# Designing a minibinder against a Roadblock/LAMTOR2 domain

The surface we are covering is mostly helical: a strip of largely hydrophobic side chains, with charged residues at both ends and an arginine on one flank, near a loop. It belongs to a Roadblock/LAMTOR2 domain-containing protein from Calidithermus, and our binder is a helical miniprotein of 86 residues.

Target sequence: MLKPGLEPLLSPFLDKPEVETAMVIGPGGAMLGQVGQMPPDPEVFTVYCRTLFSIAGVLGERTGYSTLDGLILEYRGHQLIFNRINTDHSLVLVVRGSGQLGVLRYLVQRQLPQIVEHLA

Starting binder: SKERDELFANIRADAQGAYDVMARKLAELKAKKNKTGKDKKKIKRMEKALKKLKKVMKEAEENPKDSEVHEKLLAAMVVLFQAQAN

Predicted structure:
């Protein structure tokens, strides 16, 4: 269920060579847009990502913290960077290597408002 | 609260998504020619996990504001993922 016009808004993430994939996922693990290398077994990957974000959201609800805006998973060779777009959708970056989170956060700050508007 | 209701509604939608994906994976595995013993064990684990997930999904639909039920739903999803991965 691809959303027209979304992938051009994701393409700037690929200007960074360490970014393997940028995608927008929605309820049930729906992939609304994706650029770069498709993750292995993408239907399973997207429902895993949704479940991880939901678990983190429940933690916030249980502790009385505010709405979850993001989640960063750091593996020894990759990072997954999640950012909330709206109630139903998240931006997920799959990043090779480690470090440079400041650069990626700046790029997200630039692109996220346009993505939010597009999915409004 | 509204934010909590929306979180729970998304958990239920995500549970349905996980169920549908893994049911398709199970059907593909069952249709495989020359199944190994490893394949047969995985089929049994996935069947059990899908059955449990479906039961908790129904419970969550019937109890949309119950936080413990939605945590059970997330736990059942994790068990299903483990069954598929192993």
């Amino acid at each position: 269920m691809l959303k027209p016009g979304l992938e051009p808004l994701l393409s700037p993430f690929l200007d960074k060579p360490e970014v393997e994939t940028a995608m927008v996922i929605g309820p049930g693990g729906a992939m609304l847009g994706q650029v770069g290398q498709m993750p292995p077994d993408p239907e399973v990957f997207t429902v895993y990502c949704r479940t991880l974000f939901s678990i983190a959201g429940v933690l916030g609800e249980r502790t009385g913290y505010s709405t979850l805006d993001g989640l960063i998973l750091e593996y020894r060779g990759h990072q997954l960077i999640f950012n909330r777009i709206n109630t139903d959708h998240s931006l997920v970056l799959v990043v090779r290597g480690s470090g440079q989170l400041g650069v990626l956060r700046y790029l997200v700050q630039r692109q996220l408002p346009q993505i939010v508007e597009h999915l409004a | 609260s509204k934010e909590r209701d929306e979180l729970f509604a998304n958990i239920r939608a995500d549970a349905q998504g996980a169920y549908d994906v893994m049911a398709r994976k199970l059907a593909e595995l069952k249709a495989k020619k020359n199944k190994t013993g490893k394949d047969k064990k995985k089929i049994k684990r996935m069947e059990k996990a899908l059955k449990k997930l479906k039961k908790v999904m129904k419970e969550a639909e019937e109890n949309p504001k119950d936080s413990e039920v939605h945590e059970k739903l997330l736990a059942a999803m994790v068990v299903l993922f483990q069954a598929q991965a192993n």

All the structures and outcomes here are computed predictions, untested by experiment.

The binder lays its first and third helices along the strip, covering target Val44, Val47, Tyr48, Thr51, Ile55 and Val58. At one end, binder Arg24 and Lys25 pair with target Glu43 and Asp41; at the other, binder Arg4 and Glu71 pair with target Glu61 and Arg62. Every mutation is in the binder, and each design is made from and compared with the current lead, the best so far, initially the starting sequence.

1. We begin in the first helix with Leu7His, Ala13Lys, Asp14Met and Gly17Ala. Leu7 rests on target Val58, Ala13 and Gly17 graze the surface around target Gly28, and Asp14 forms a salt bridge with target Arg50 and hydrogen bonds with Ser54 and the Gly28 backbone. Predicted affinity decreases sharply. The binder can no longer be placed reliably, so we cannot read new contacts or blame any one mutation.

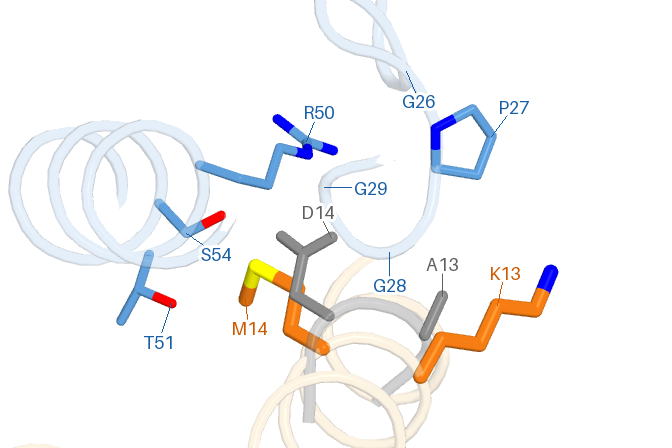
Asp14Met and Ala13Lys near target Pro27, Gly28, Arg50 and Ser54, with old side chains in gray, new ones in orange and target residues in blue. Each close-up shows one of several predicted models, with close polar atoms joined by dashes; only those that persist from model to model count as bonds in the text.

2. Asn10Gln lengthens a first-helix side chain that hydrogen-bonds to the backbone of target Thr87. Computed binding goes down. The glutamine only brushes target Arg50, Thr87 and Asp88; the extra carbon may make its amide harder to position in this setting.

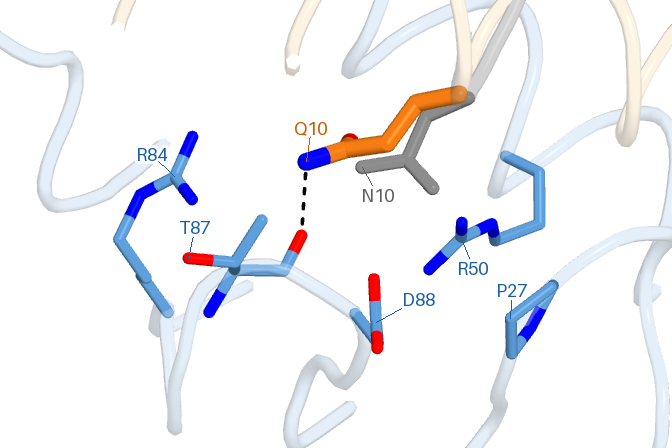
Asn10Gln beside target Arg50, Thr87 and Asp88.

3. Next come Phe8His, Asp14Gln, Phe81Leu and Gln84His. Phe8 has no stable target contact, and Asp14 pairs with target Arg50. On the third helix, Phe81 lies against target Val47, Tyr48 and Thr51, while Gln84 skims Val44 and Tyr48. This design is far inferior by the score. Gln14 finds new hydrogen bonds, Leu81 misses target Val47, and His84 meets target Val44. The lost salt bridge is a plausible cost, though it is not isolated.

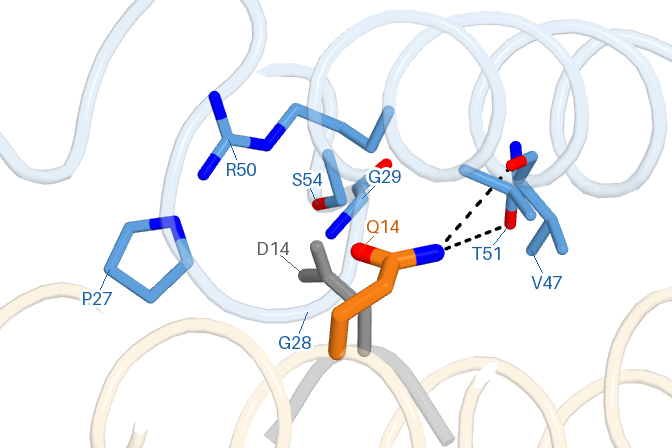
Asp14Gln among target Gly28, Gly29, Val47, Arg50 and Thr51.

4. Asp14Asn, alone, puts a neutral amide in place of the acid facing target Arg50. The mutation is predicted to be harmful. Hydrogen bonds to target Gly28 and Ser54 survive, but the salt bridge and packing with Arg50 disappear. Since the shape hardly changes, we can infer that leaving this arginine without an acidic partner is costly.

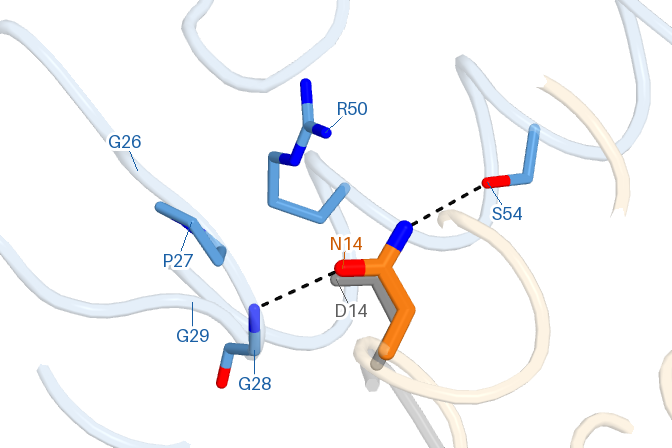
Asp14Asn with target Gly28, Arg50 and Ser54.

5. Now Asn10Gln comes with Ala13Asp. Asn10 bonds to the backbone of target Thr87, and Ala13 lightly touches target Pro27 and Gly28. By the model, the result is less likely to bind. Gln10 keeps the backbone bond this time and Asp13 stays in marginal contact, so the contacts do not explain the decline.

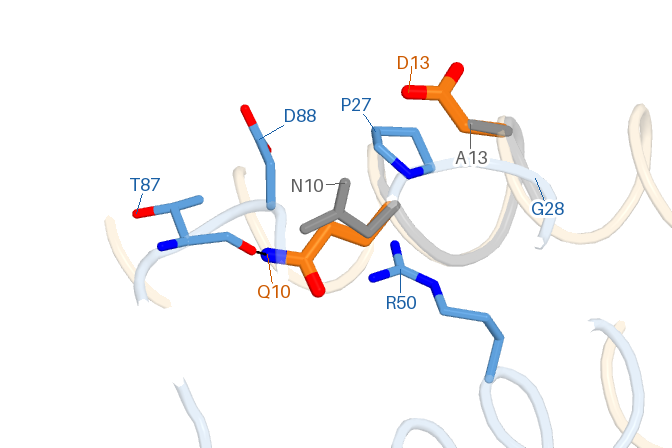
Asn10Gln and Ala13Asp near target Pro27, Gly28 and Thr87.

6. Ser67Thr adds a methyl group to a third-helix residue with no lasting hold on the target. Predicted affinity is essentially unchanged, and the starting binder remains the current lead. Thr67 just reaches target Arg62, and binder Ile11 now meets target Ser54, but these contacts appear to add little.

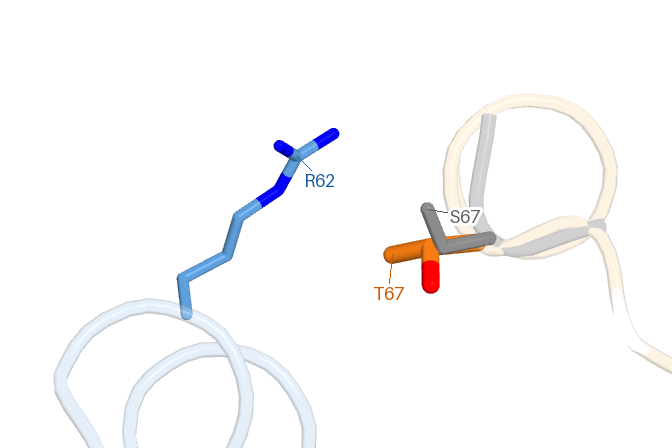
Ser67Thr next to target Arg62.

7. We combine Asn10Gln, Met77Ile, Val79Ile and Phe81Leu. Asn10 bonds to target Thr87, Met77 sits on target Thr51, Val79 has no regular contact, and Phe81 covers target Val47, Tyr48 and Thr51. Computed binding goes up, and all four mutations enter the current lead. Ile77 and Leu81 keep the same partners, Gln10 makes only glancing contacts, Ile79 stays off the interface, and binder Val21 shifts from target Val44 to Val47. Because Asn10Gln alone is unfavorable, a better fit of the third helix seems likely, though no single mutation can take the credit.

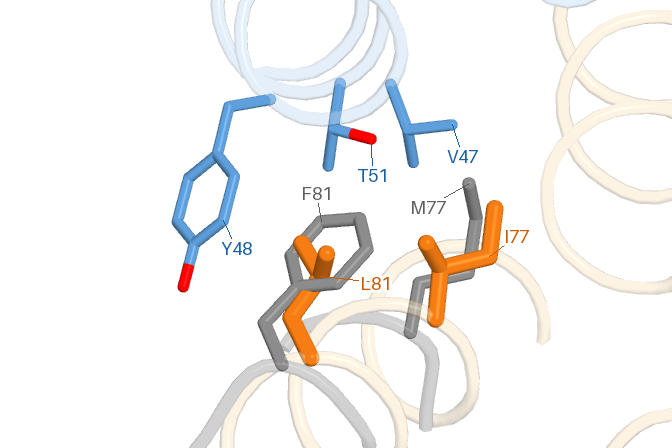
Phe81Leu and Met77Ile against target Val47, Tyr48 and Thr51.

8. Glu3Tyr, Leu7Gly, Arg24Asn and Glu71Gln alter both ends of the interface. Glu3 grazes target Ser66 and Thr67, Leu7 covers target Gly57 and Val58, Arg24 pairs with target Glu43, and Glu71 engages target Val58 and Arg62. The set is predicted to be very harmful. Tyr3 and Gly7 make no sustained contact, and both salt bridges vanish, although Gln71 hydrogen-bonds to Arg62. Lost packing and charge pairing probably contribute, and glycine may also loosen the helix.

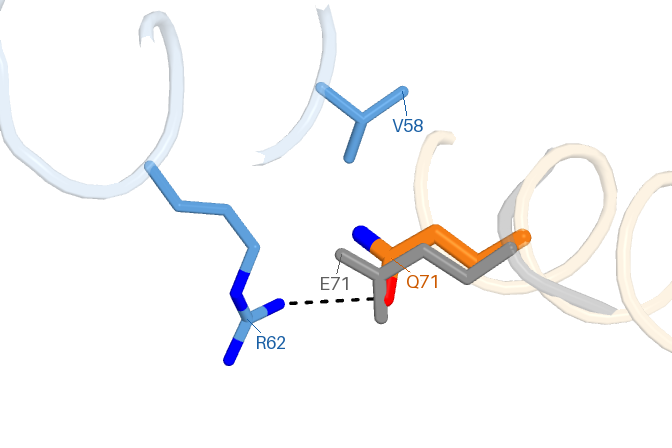
Glu71Gln beside target Val58 and Arg62.

9. Consider Asp14Asn with Ala18Val. Asp14 holds target Gly28, Arg50 and Ser54, while Ala18, a helical turn away, touches target Val47. Computed binding goes down steeply. Asn14 trades its salt bridge and earlier hydrogen bonds for a bond to target Thr51. Val18 still touches Val47, but binder Leu81 no longer does, so crowding may compound the loss of charge.

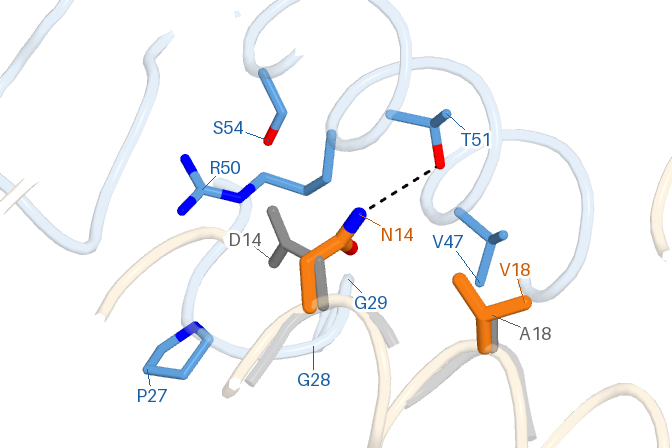
Asp14Asn and Ala18Val with target Val47, Arg50 and Thr51.

10. Ala76Glu introduces a charge at a third-helix position with no steady partner on the target. It is predicted to be harmless, but brings no clear gain and is not kept. Glu76 finds no partner either, presumably because it faces solvent.

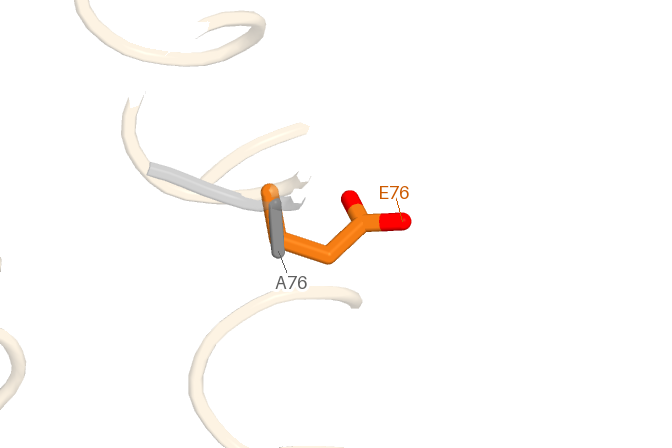
Ala76Glu, with no target residue close enough to be drawn.

11. Asp14Gln and Glu71Tyr replace the acids that pair with target Arg50 and Arg62, respectively. The model makes this design much less likely to bind. Its position on the target is too uncertain to describe contacts, though removing the partners of both arginines is a reasonable explanation.

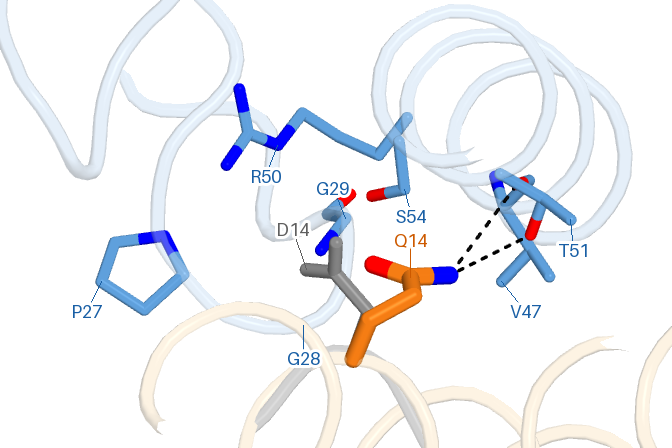
Asp14Gln near target Gly28, Arg50 and Ser54.

12. Here we have Ala13Ile, Asp39Glu, Ile77Met and Leu81Phe. Ala13 brushes target Gly28, Asp39 lies off the interface in the second helix, and Ile77 and Leu81 together cover target Val47, Tyr48 and Thr51. There is a large decrease in predicted affinity. Met77 and Phe81 cover the same patch, Glu39 remains uninvolved, Ile13 presses on target Pro27, and binder Asp14 loses its bond to target Ser54. Undoing the third-helix changes could be responsible, as could hydrophobic bulk beside Asp14.

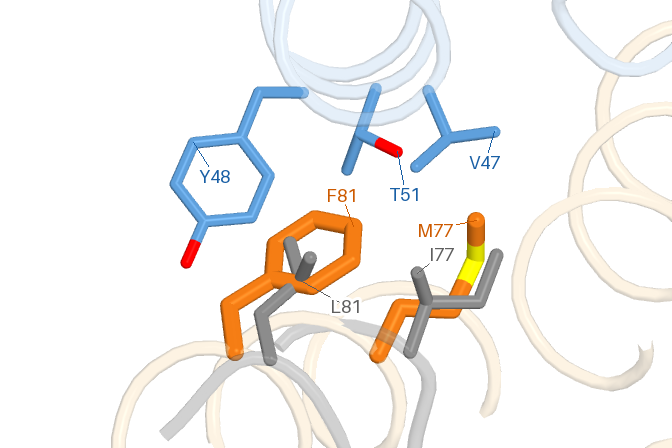
Leu81Phe and Ile77Met facing target Val47, Tyr48 and Thr51.

13. Val78Ala and Leu81Val shorten neighboring side chains on the third helix. Val78 skims target Thr51 and Ile55, and Leu81 spans target Val47, Tyr48 and Thr51. By the score, the pair is markedly inferior. Ala78 falls out of contact and Val81 retains only Tyr48, suggesting that these residues are too short to cover the strip.

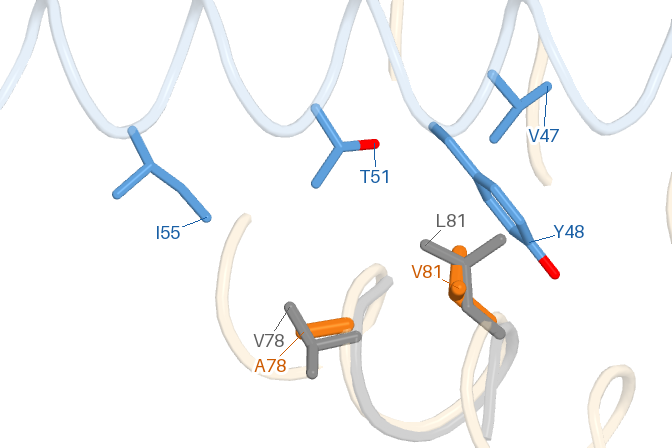
Leu81Val and Val78Ala opposite target Val47, Tyr48, Thr51 and Ile55.

14. Ala13Asp now comes alone, replacing a methyl group that only grazes target Gly28. Predicted affinity increases, making this the current lead. Asp13 rests on target Pro27, bonds to the Gly28 backbone and forms a salt bridge with Arg50, while binder Asp14 releases Gly28 and binder Leu81 leaves target Thr51. A second acid at Arg50 probably explains the gain. In design 5 the same mutation makes no such bridge, so its value seems to depend on the surrounding sequence.

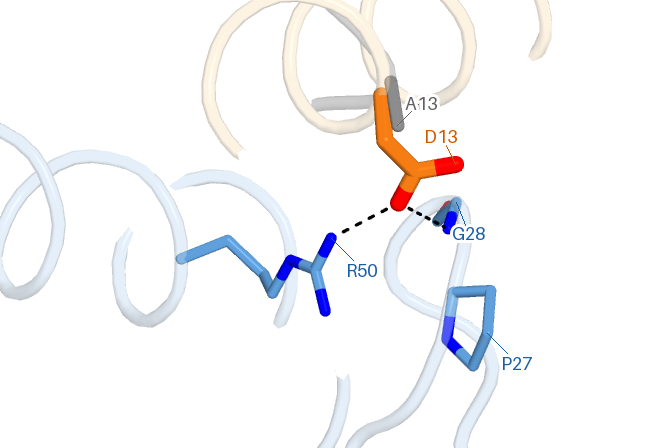
Ala13Asp with target Pro27, Gly28 and Arg50.

15. We turn to Gln10Asn, Asp13Ser, Arg24Asn and Glu71Asp. In the current lead, Gln10 bonds to target Ser54, and the other three pair with target Arg50, Glu43 and Arg62, respectively. Together the mutations are predicted to be harmful. Asn10 and Ser13 bond to the backbones of target Thr87 and Gly28, but the salt bridges from positions 13 and 24 are gone. Asp71 keeps target Arg62 while losing the glutamate's packing against target Val58. Any of these losses could matter.

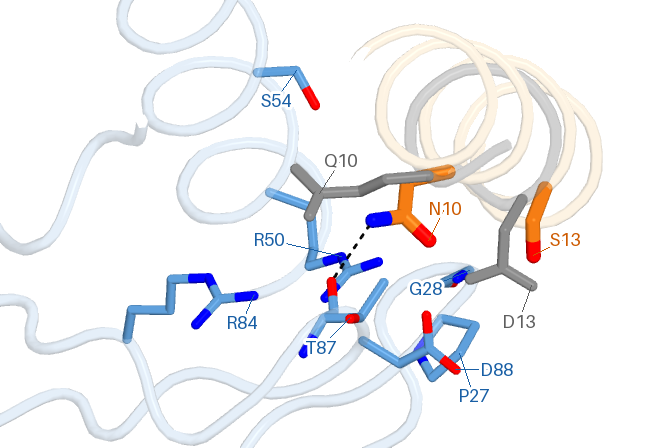
Gln10Asn and Asp13Ser near target Gly28, Arg50, Ser54 and Thr87.

16. Asp14Asn returns, at a residue now contacting target Arg50 and Ser54. Computed binding holds about level, and the current lead keeps its aspartate. Asn14 loses the salt bridge but hydrogen-bonds to target Thr51, Ser54 and the Arg50 backbone, while binder Glu6 gains a bridge to target Arg84. The likely difference from design 4 is that binder Asp13 now supplies a negative charge for Arg50.

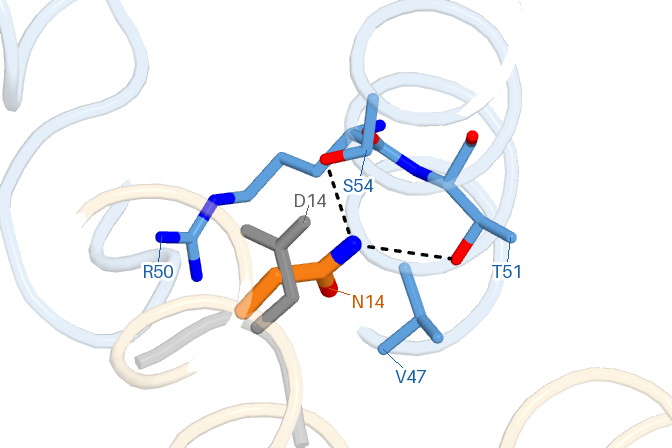
Asp14Asn among target Arg50, Thr51 and Ser54.

17. Phe8His and Gln84His introduce two histidines. Phe8 has no consistent target contact, and Gln84 lightly touches target Asp41 and Val44. The design is superior by the score and becomes the current lead. His84 settles against Val44 while His8 stays off the interface, making position 84 the more obvious explanation, though neither is tested alone. Both also appear in design 3, a reminder that a poorly performing combination can contain useful mutations.

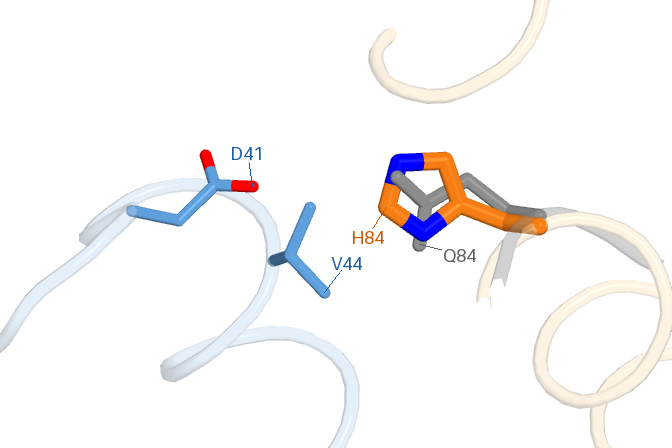
Gln84His beside target Asp41 and Val44.

18. Leu81Met and His84Tyr change the leucine lying on target Val47 and Tyr48 and the histidine on target Val44. Predicted affinity decreases. Both replacements keep those partners, and Tyr84 even adds a hydrogen bond to target Asp41, so the contacts offer no clear reason for the drop.

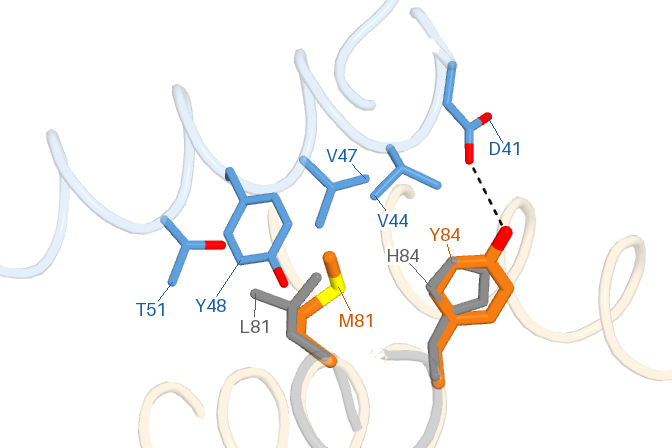
Leu81Met and His84Tyr with target Asp41, Val44, Val47 and Tyr48.

The best overall is design 17, carrying Phe8His, Asn10Gln, Ala13Asp, Met77Ile, Val79Ile, Phe81Leu and Gln84His. It is far superior to the starting binder by the score, and its interface is predicted with confidence.

Final binder: SKERDELHAQIRDDAQGAYDVMARKLAELKAKKNKTGKDKKKIKRMEKALKKLKKVMKEAEENPKDSEVHEKLLAAIVILLQAHAN

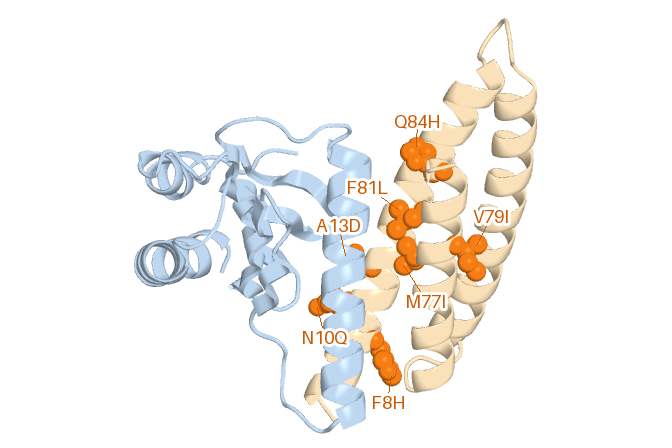
The whole final complex, with the target in pale blue, the binder in pale orange and side chains that differ from the start as orange spheres.

So what does this target want? The predictions favor negative charge beside target Arg50, supplied by binder Asp13 and Asp14, with hydrogen bonds to target Gly28 and Ser54. Asparagine at position 14 is tolerated only in the design that has Asp13, and every design leaving both positions without an acid fares worse.

Along the hydrophobic strip, they favor medium-sized aliphatic side chains: binder Leu7 at target Val58, Leu74 at target Ile55, Ile77 at target Thr51, and Leu81 at target Val47 and Tyr48. Binder Ala18, Val21, Met22 and His84 complete the cover around target Val44 and Val47. At the ends, the favored design keeps its complementary charges in binder Arg4, Arg24, Lys25 and Glu71. These preferences are less certain, since they rest on combined mutations or on contacts never varied.

On that same qualified evidence, the predictions argue against trimming binder positions 78 and 81 to alanine and valine, pairing Met81 with Tyr84, restoring Met77 with Phe81, or giving up Leu7 and the salt bridges to target Glu43 and Arg62.